# Side-chain swaps in an antibody Fv against a fungal yippee-like protein

The target was Protein yippee-like, from fungi: MGFTYRAYLDEEAKRCKIYACSKCNSHLSTFDYLISKDFHGVHGKAYLFENVVNIVVSHESEVREMTTGKHLIRYISCSGCDEELGWKYIKAYERDQKYKEGKFILEKCGLEQIVSVARDRILK

The starting Fv, numbered sequentially along each chain, was: VH: QVQLQESGPGLVKPSQTLSLTCSFSGFSLSNPNAAVGWIRQPSGKGLEWLAHITGNGKINYNPSLKSRLTISKDTSKNQVSLKITSVTAADTAVYFCAHKGSETGAFAYWGQGTLVTVSS VL: DIQMTQSTSSLSASVGDRVTITCRASQSIYAVLNWYQQKPGKAVKLLIYYADKLQSGVPSRFSGSGSGTDYTLTISSLQQEDFATYFCQQQLSKSPTFGQGTKLEIK

Computed backbone of the complex, before any changes:
């Protein structure tokens, strides 16, 4: 008897890439929420995310001048360890920058990447 | 479904300490993003912010009143308290507590207020 | 700190009118401005945040605009339930401040 069923054996559980706080390992976001790696924060490279969890958003706002114009931001910290992580964009004052509003910057230096295979298999 | 209710003494004598309690439901201060603030309104006058406290314990006071104000929370009871020391007639007002929304950054939900009168 | 001025203390208007309430800040506040509605015996309601964003559950006849130091609240067609006192409030600084209020009365 032949073994011709290799085609369905090529399906693998999709890896889930999790971005975590580098200090306390609290989960912050996933690859599915990553919009862009082409950002810069205070301490170097930063990533733009659609959604972030396990954070504290500062109740104070700050206007920052950026290379793309003025933005109103609120700084974010890890809810597990209070480490500074980045900011939430509240308002962009240039029309072509409005896509950032409601989105999050996480600085790369505060992130650890975690790969979870078990989560993909459970969800599937 | 967020609801807040102020309670206070109604009448306080000059030089005493005014104690207020805000009891709330529909959110919890175990959430570090949650915040509760106090605002007062003397009769026929505008609103004056007094203080707020967050779920992670960050406190801000109105600088003009800071030396007389103490805000604290009891997370398990869903309560926030405000004390004002050395009261005078100028402290006669309706006192409101309010939930400071994390999305809006504004005082999104308010209690109905409680009148406090400072009189001999 | 940042003072908020509502130069009009009261307005008279009729149901169906378009009403504009103004607010001026002592310095630029970058649209970090809220509008509230107060009725006697009722909890204060948030109407507008960040100058032009409508709070959930607030009727679309309410709108906000402005920049820099000058801000407005507009009610496009006044309803009976809109007779109240309206306050602006800046949230740029750590010490939020309110305008003195504008009372909207029935004509």
């Amino acid at each position: 008897m032949g073994f011709t069923y290799r085609a369905y054996l090529d399906e693998e559980a999709k890896r889930c890439k999790i971005y975590a706080c580098s200090k306390c390992n609290s989960h912050l976001s996933t690859f599915d929420y990553l919009i862009s790696k082409d950002f810069h924060g205070v301490h170097g490279k930063a990533y733009l995310f659609e959604n972030v969890v396990n954070i504290v958003v500062s109740h104070e706002s700050e206007v920052r001048e950026m290379t793309t114009g003025k933005h109103l931001i609120r700084y974010i910290s890890c809810s597990g360890c209070d480490e500074e992580l980045g900011w939430k964009y509240i308002k962009a004052y240039e029309r072509d920058q409005k896509y950032k509003e409601g989105k999050f910057i996480l600085e790369k230096c505060g992130l650890e990447q975690i790969v979870s295979v078990a989560r993909d298999r459970i969800l599937k | 479904q967020v609801q807040l209710q102020e309670s206070g003494p109604g009448l306080v004598k000059p030089s005493q300490t005014l104690s207020l309690t805000c009891s709330f439901s529909g959110f919890s201060l175990s959430n570090p993003n949650a915040a509760v603030g106090w605002i007062r309104q003397p009769s026929g006058k505008g609103l004056e912010w007094l203080a707020h406290i967050t779920g992670n314990g960050k406190i801000n006071y109105n600088p003009s009143l800071k030396s007389r104000l103490t805000i604290s929370k009891d997370t398990s009871k869903n309560q926030v308290s405000l004390k004002i020391t050395s009261v005078t007639a100028a402290d006669t007002a309706v006192y409101f507590c309010a939930h400071k929304g994390s999305e809006t950054g504004a005082f999104a939900y308010w209690g109905q207020g409680t009148l406090v009168t400072v009189s001999s | 700190d940042i003072q908020m001025t509502q130069s009009t203390s009261s307005l008279s208007a009729s149901v169906g009118d378009r009403v504009t309430i103004t607010c001026r800040a002592s310095q630029s506040i970058y649209a970090v401005l809220n509008w509230y509605q107060q009725k006697p015996g009722k909890a204060v309601k948030l109407l507008i945040y960040y100058a032009d964003k409508l709070q959930s559950g607030v009727p679309s006849r309410f709108s906000g605009s402005g920049s820099g130091t000058d801000y407005t609240l507009t009610i496009s067609s006044l309803q009976q339930e809109d007779f109240a006192t309206y306050f602006c409030q800046q949230q740029l600084s750590k010490s939020p401040t309110f305008g003195q209020g504008t009372k909207l009365e029935i004509k």

All structures described here were computed, and every binding outcome is a prediction drawn from them rather than a measurement.

## The VH loops around target His59 and Glu60

The first mutant, VH N60W, was computed to bind about as well as the starting design. VH Asn60, in CDR-H2, had formed a hydrogen bond with target Glu60. Tryptophan also supplied that bond and rested against the glutamate, but the added surface brought no evident benefit, so asparagine stayed.

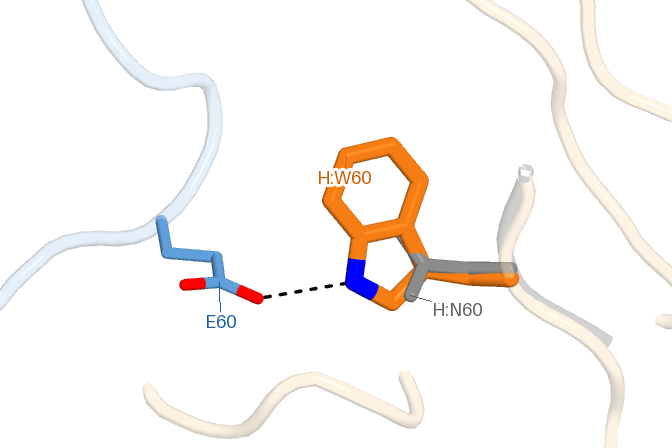
VH N60W beside target Glu60, with the old side chain in gray, the new one in orange and the target in blue. The close-ups each come from a single predicted structure, whose polar contacts are dashed; the text counts only contacts that most of the models share.

VH N60D was evaluated next and was also predicted to match the starting design. Aspartate replaced the hydrogen bond with a negative charge close to target Glu60, while VL Lys94 gained a salt bridge to that glutamate. The attraction may have offset the repulsion. The swap was not kept.

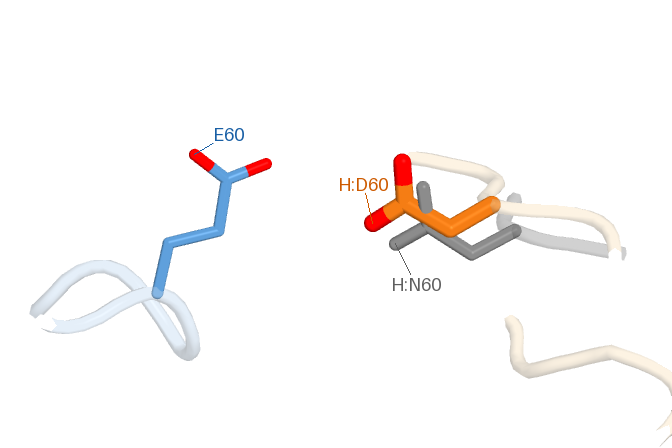
VH N60D beside target Glu60.

Relative to the starting design, VH G101S seemed in the model to leave complex formation unaffected. Glycine and serine alike only grazed target His59 from this CDR-H3 position. Neighboring VH Lys100 gained a hydrogen bond to the backbone of that histidine, without apparent advantage, and glycine remained.

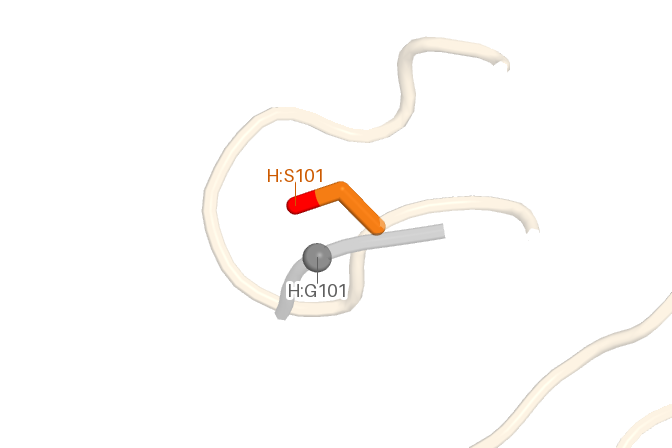
VH G101S, with no target residue near enough to be drawn.

For VH N33W, the computed result was far weaker binding than at the start. VH Asn33, in CDR-H1, had hydrogen-bonded to the backbone of target Ile55 and Val57, lain against Val56, and used its own backbone to bond with His59. The tryptophan mutant could not be placed reliably and was dropped. A small amide suits the exposed backbone of a strand, and a bulky indole probably could not reproduce that fit.

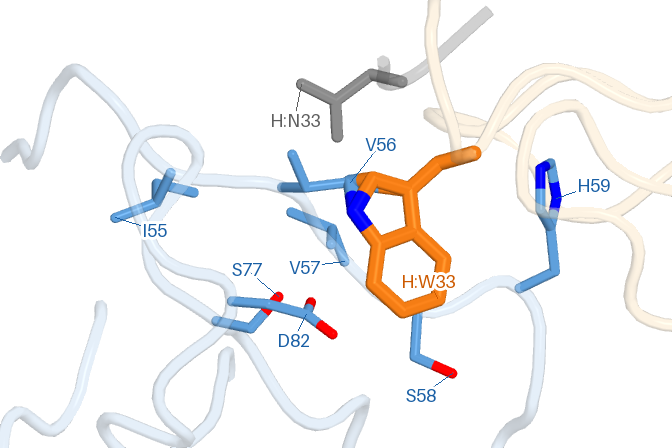
VH N33W with target Ile55, Val56, Val57, His59 and nearby residues.

## The VL loops around target Ile90 and Lys91

The mutant combining VL Y50R and VL D52S was predicted to bind far more weakly than the starting design. In CDR-L2, VL Tyr50 had covered target Leu72 and Ile90, and VL Asp52 had formed a salt bridge with target Lys91. No dependable arrangement emerged for the mutant. Losing aromatic packing, losing the salt bridge or adding positive charge near the lysine could each have hurt, and both swaps were discarded.

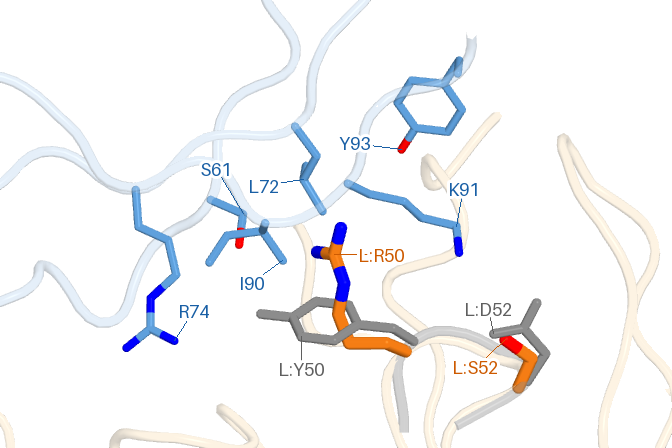
VL Y50R and D52S, laid onto the earlier design's pose, with target residues including Leu72, Arg74, Ile90 and Lys91.

Compared with the starting design, VL Y50F appeared to make little difference to predicted complex formation. Phenylalanine retained the contact with target Ile90 but not Leu72, and VH Thr54 replaced VH Lys100 against target His59. The hydroxyl therefore looked dispensable, although removing it gained nothing and tyrosine stayed.

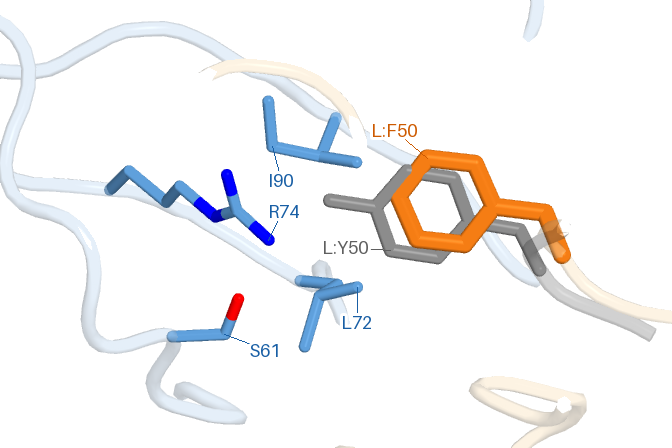
VL Y50F with target Ser61, Leu72, Arg74 and Ile90.

For VL A31E, the calculation gave far tighter binding than at the start. VL Ala31, in CDR-L1, had simply leaned on target Lys91. Glutamate preserved that packing and added a salt bridge, while VH Lys100 gained a hydrogen bond to the backbone of target His59. That bond had also appeared with VH G101S to no effect, so the charge pair was the likelier cause. This mutant became the best design so far.

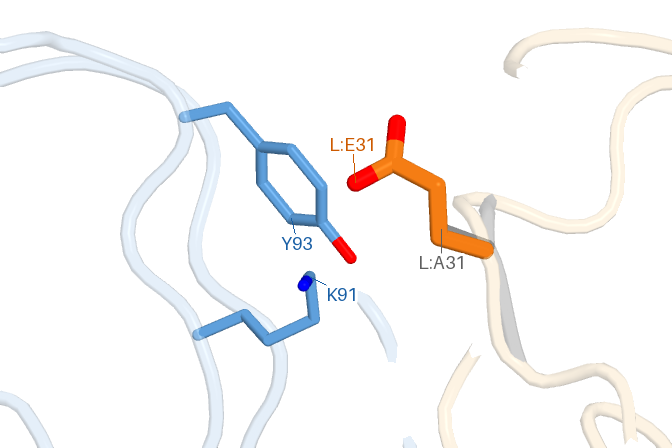
VL A31E with target Lys91 and Tyr93.

## Along target Ile55 to His59 and across to Arg74

On evaluation, VH N33M with VH S102K was expected to bind far more weakly than the best design so far. VH Met33 touched target Val56 and Val57 and kept its backbone bond to His59, but lost the bonds to the strand backbone. VH Lys102 bonded to target Arg74 through its backbone, as serine had. VH Glu103 gained a similar bond, and VH Lys100 lost its bond to target His59. Either the missing amide or a positive charge near the arginine might have been responsible, and neither swap was kept.

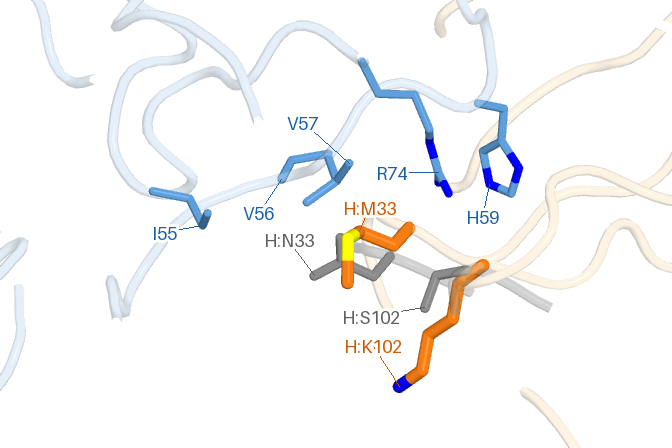
VH N33M and S102K with target Ile55, Val56, Val57, His59 and Arg74.

Relative to the best design so far, VH K100L seemed to leave modeled complex formation unchanged. Leucine still sat against target His59 but could not form lysine's hydrogen bond to its backbone. VH Ser102 gained a hydrogen bond to target Arg74, perhaps in compensation. The next mutant was built with lysine still in place.

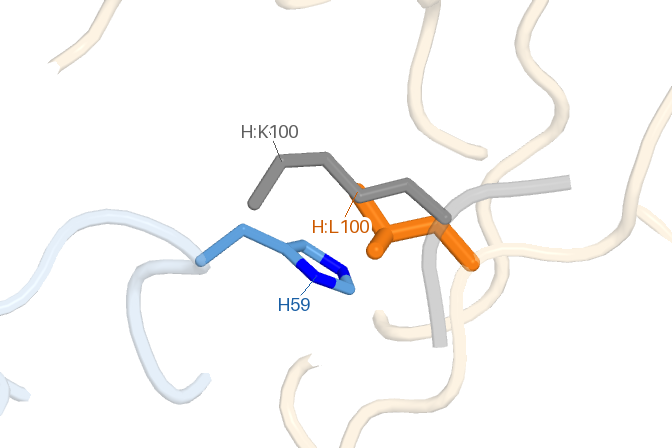
VH K100L beside target His59.

Weaker binding than that of the best design so far was computed for VH S102E with VL E31G. VH Glu102 kept the backbone bond to target Arg74, whereas VL Gly31 gave up the salt bridge and nearly all contact with target Lys91. Again VH Glu103 gained a backbone bond to the arginine, and VH Lys100 lost its bond to target His59. Given the VL A31E result, removing that glutamate was the more plausible cause. The pair was set aside.

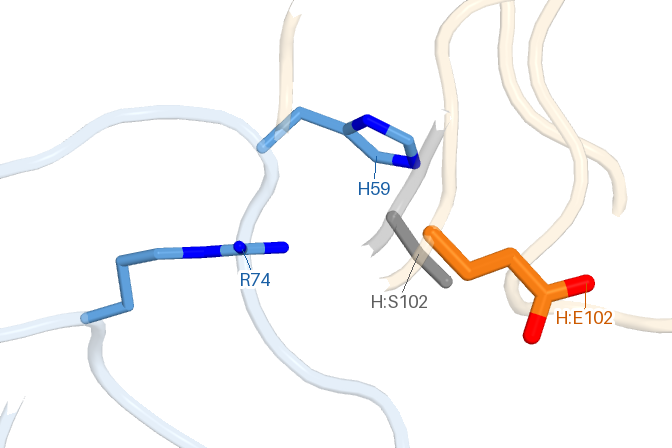
VH S102E with target His59 and Arg74.

The mutant carrying VH N33Y and VH K100N was predicted to bind far more weakly than the best design so far. VH Tyr33 spread over target Val56, Ser58, Tyr75, Ile76 and Ser77 but lacked the bonds to the backbone of Ile55 and Val57, and VH Pro32 shifted from target Val56 to Asp82. VH Asn100 touched target His59 without lysine's hydrogen bond. Broader packing apparently could not replace the lost bonds, though neither swap was isolated. Both were dropped.

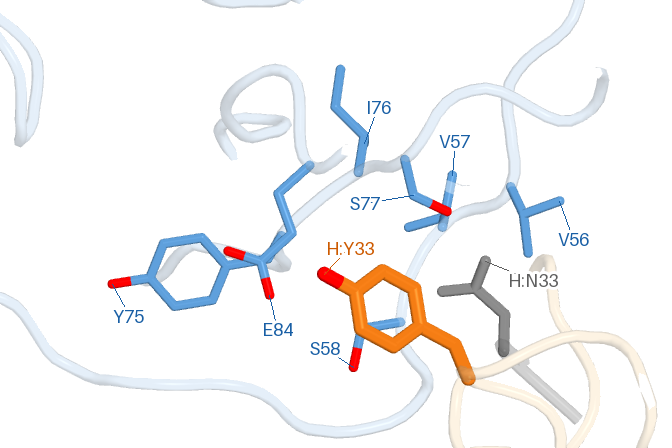
VH N33Y, with the old binder laid onto the new pose, among target residues including Val56, Ser58, Tyr75, Ile76 and Ser77.

## CDR-H2 and its neighbors near target Glu60 and Asp82

Against the best design so far, VH N60R with VH G101Y seemed neither to favor nor to disfavor the modeled complex. VH Arg60 turned the hydrogen bond with target Glu60 into a salt bridge, while VH Tyr101, like glycine, hardly reached target His59. Around that histidine, VH Thr54 and Ser102 gained packing, VH Ala35 lost it, and VH Lys100 lost its hydrogen bond. These changes may have balanced out, and neither swap was retained.

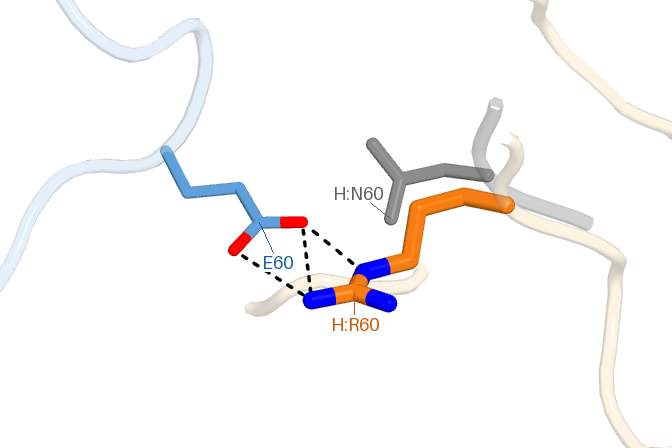
VH N60R beside target Glu60.

For VH A35T with VH N56K, computed binding was far weaker than for the best design so far. VH Thr35 exchanged alanine's packing on target His59 for a hydrogen bond. VH Lys56 formed a salt bridge with target Asp82, which asparagine had only brushed. Polar contacts appeared elsewhere too, but VH Pro32 left target Val56, and VH Asn33 and Lys100 lost their bonds to the backbone of target Ile55 and His59, respectively. Disturbing CDR-H1 may have outweighed the gains, and the pair was discarded.

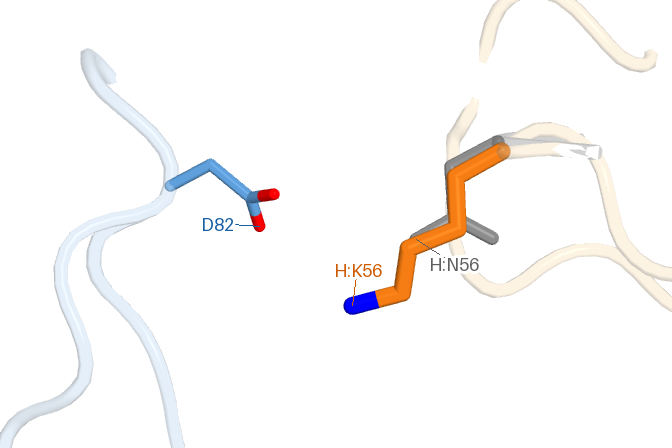
VH N56K beside target Asp82, with the old binder laid onto the new pose.

VH H52Y with VH K58N was predicted to bind about as strongly as the best design so far. In that design, neither VH His52 nor VH Lys58 had held a consistent contact with the target. VH Tyr52 now reached target His59, as did VH Thr54, while VH Asn58 remained unengaged. This extra packing seemed to add little, and the swaps were left behind.

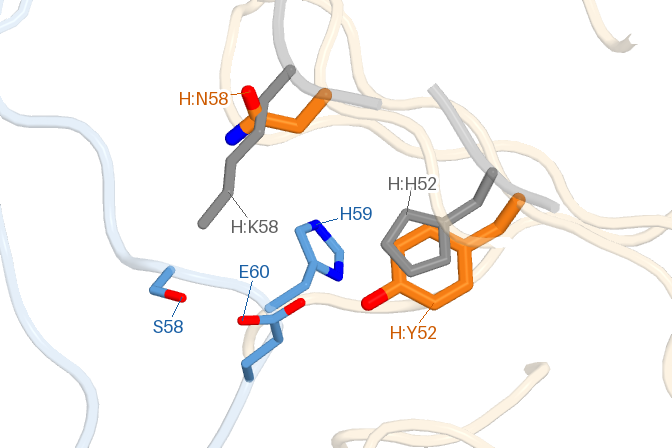
VH H52Y and K58N with target Ser58, His59 and Glu60.

## The CDR3 loops around target His59

Relative to the best design so far, VH S102E with VH G105N was predicted to favor complex formation. VH Glu102 kept serine's backbone bond to target Arg74, with no salt bridge. VH Gly105 had scarcely met that arginine, but asparagine packed against both it and target His59, and hydrogen-bonded to the histidine's backbone and side chain. VH Lys100 lost its hold on the histidine as VH Thr54 made contact. The new asparagine contacts offered a likely explanation, though the added negative charge may also have helped. Both swaps were carried forward.

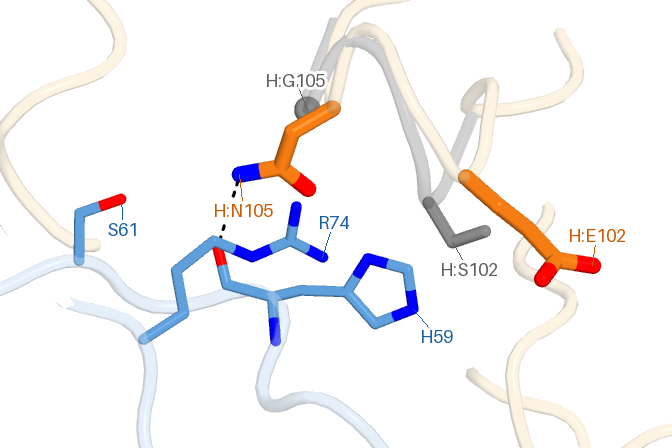
VH G105N and S102E with target His59, Ser61 and Arg74.

For VH K100L with VL Q91R, binding was computed to be tighter than for that new best design. VH Leu100 settled against target His59, which lysine by then only skimmed. VL Arg91 bonded to the histidine's backbone, whereas glutamine had lacked a stable contact. Elsewhere, VH His52 bonded to target Glu60, VH Lys58 paired with target Asp82, and VL Tyr30 reached target Lys70. VH Asn105 lost its bond to the histidine's side chain, and VH Thr54 and VL Lys94 lost packing. The earlier neutral result for VH K100L pointed toward the arginine, but leucine's surroundings had since changed, so either could have contributed. Both were kept.

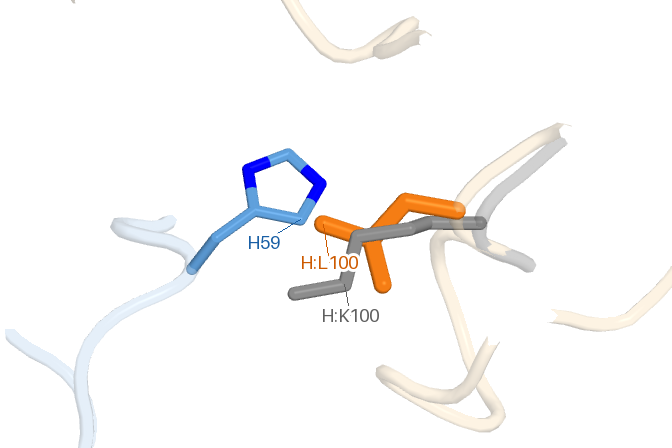
VH K100L next to target His59.

## The whole interface

The best design overall carried VH K100L, S102E and G105N with VL A31E and Q91R. It was predicted to bind far more tightly than the starting design, and its interface was modeled with confidence.

Its sequence was: VH: QVQLQESGPGLVKPSQTLSLTCSFSGFSLSNPNAAVGWIRQPSGKGLEWLAHITGNGKINYNPSLKSRLTISKDTSKNQVSLKITSVTAADTAVYFCAHLGEETNAFAYWGQGTLVTVSS VL: DIQMTQSTSSLSASVGDRVTITCRASQSIYEVLNWYQQKPGKAVKLLIYYADKLQSGVPSRFSGSGSGTDYTLTISSLQQEDFATYFCQQRLSKSPTFGQGTKLEIK

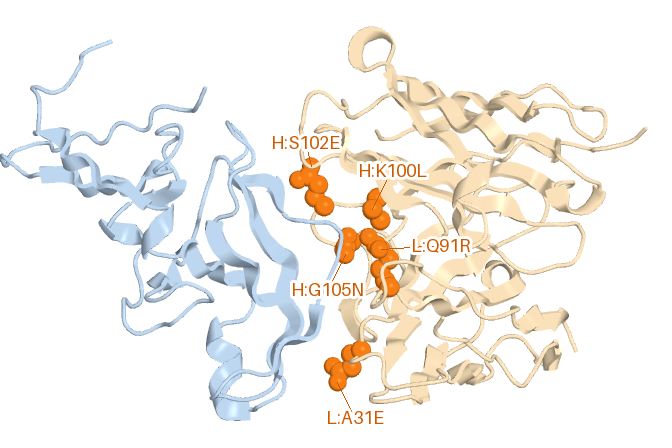
The final complex, with the target in pale blue, the binder in pale orange and the side chains that differ from the start as orange spheres.

The predictions most clearly favored two side chains: asparagine at VH 33, bonding to the backbone of target Ile55 and Val57, and glutamate at VL 31, pairing with target Lys91. Around target His59, they favored leucine at VH 100 for packing, with VH Asn105 and VL Arg91 as hydrogen-bond partners for its backbone and VH Glu102 beside target Arg74. Those four arrived in pairs, so their individual worth remained uncertain. Nonpolar contacts completed the site, with VL Tyr30 on target Val63, Lys70 and Tyr93, VL Val32 on target Leu72, and an aromatic ring at VL 50 on target Ile90.

VH 60 and 101 tolerated varied side chains without predicted gain. The predictions argued against large replacements for VH Asn33, and against combinations that loosened CDR-H1 or removed acidic partners of target Lys91, even when new contacts formed elsewhere.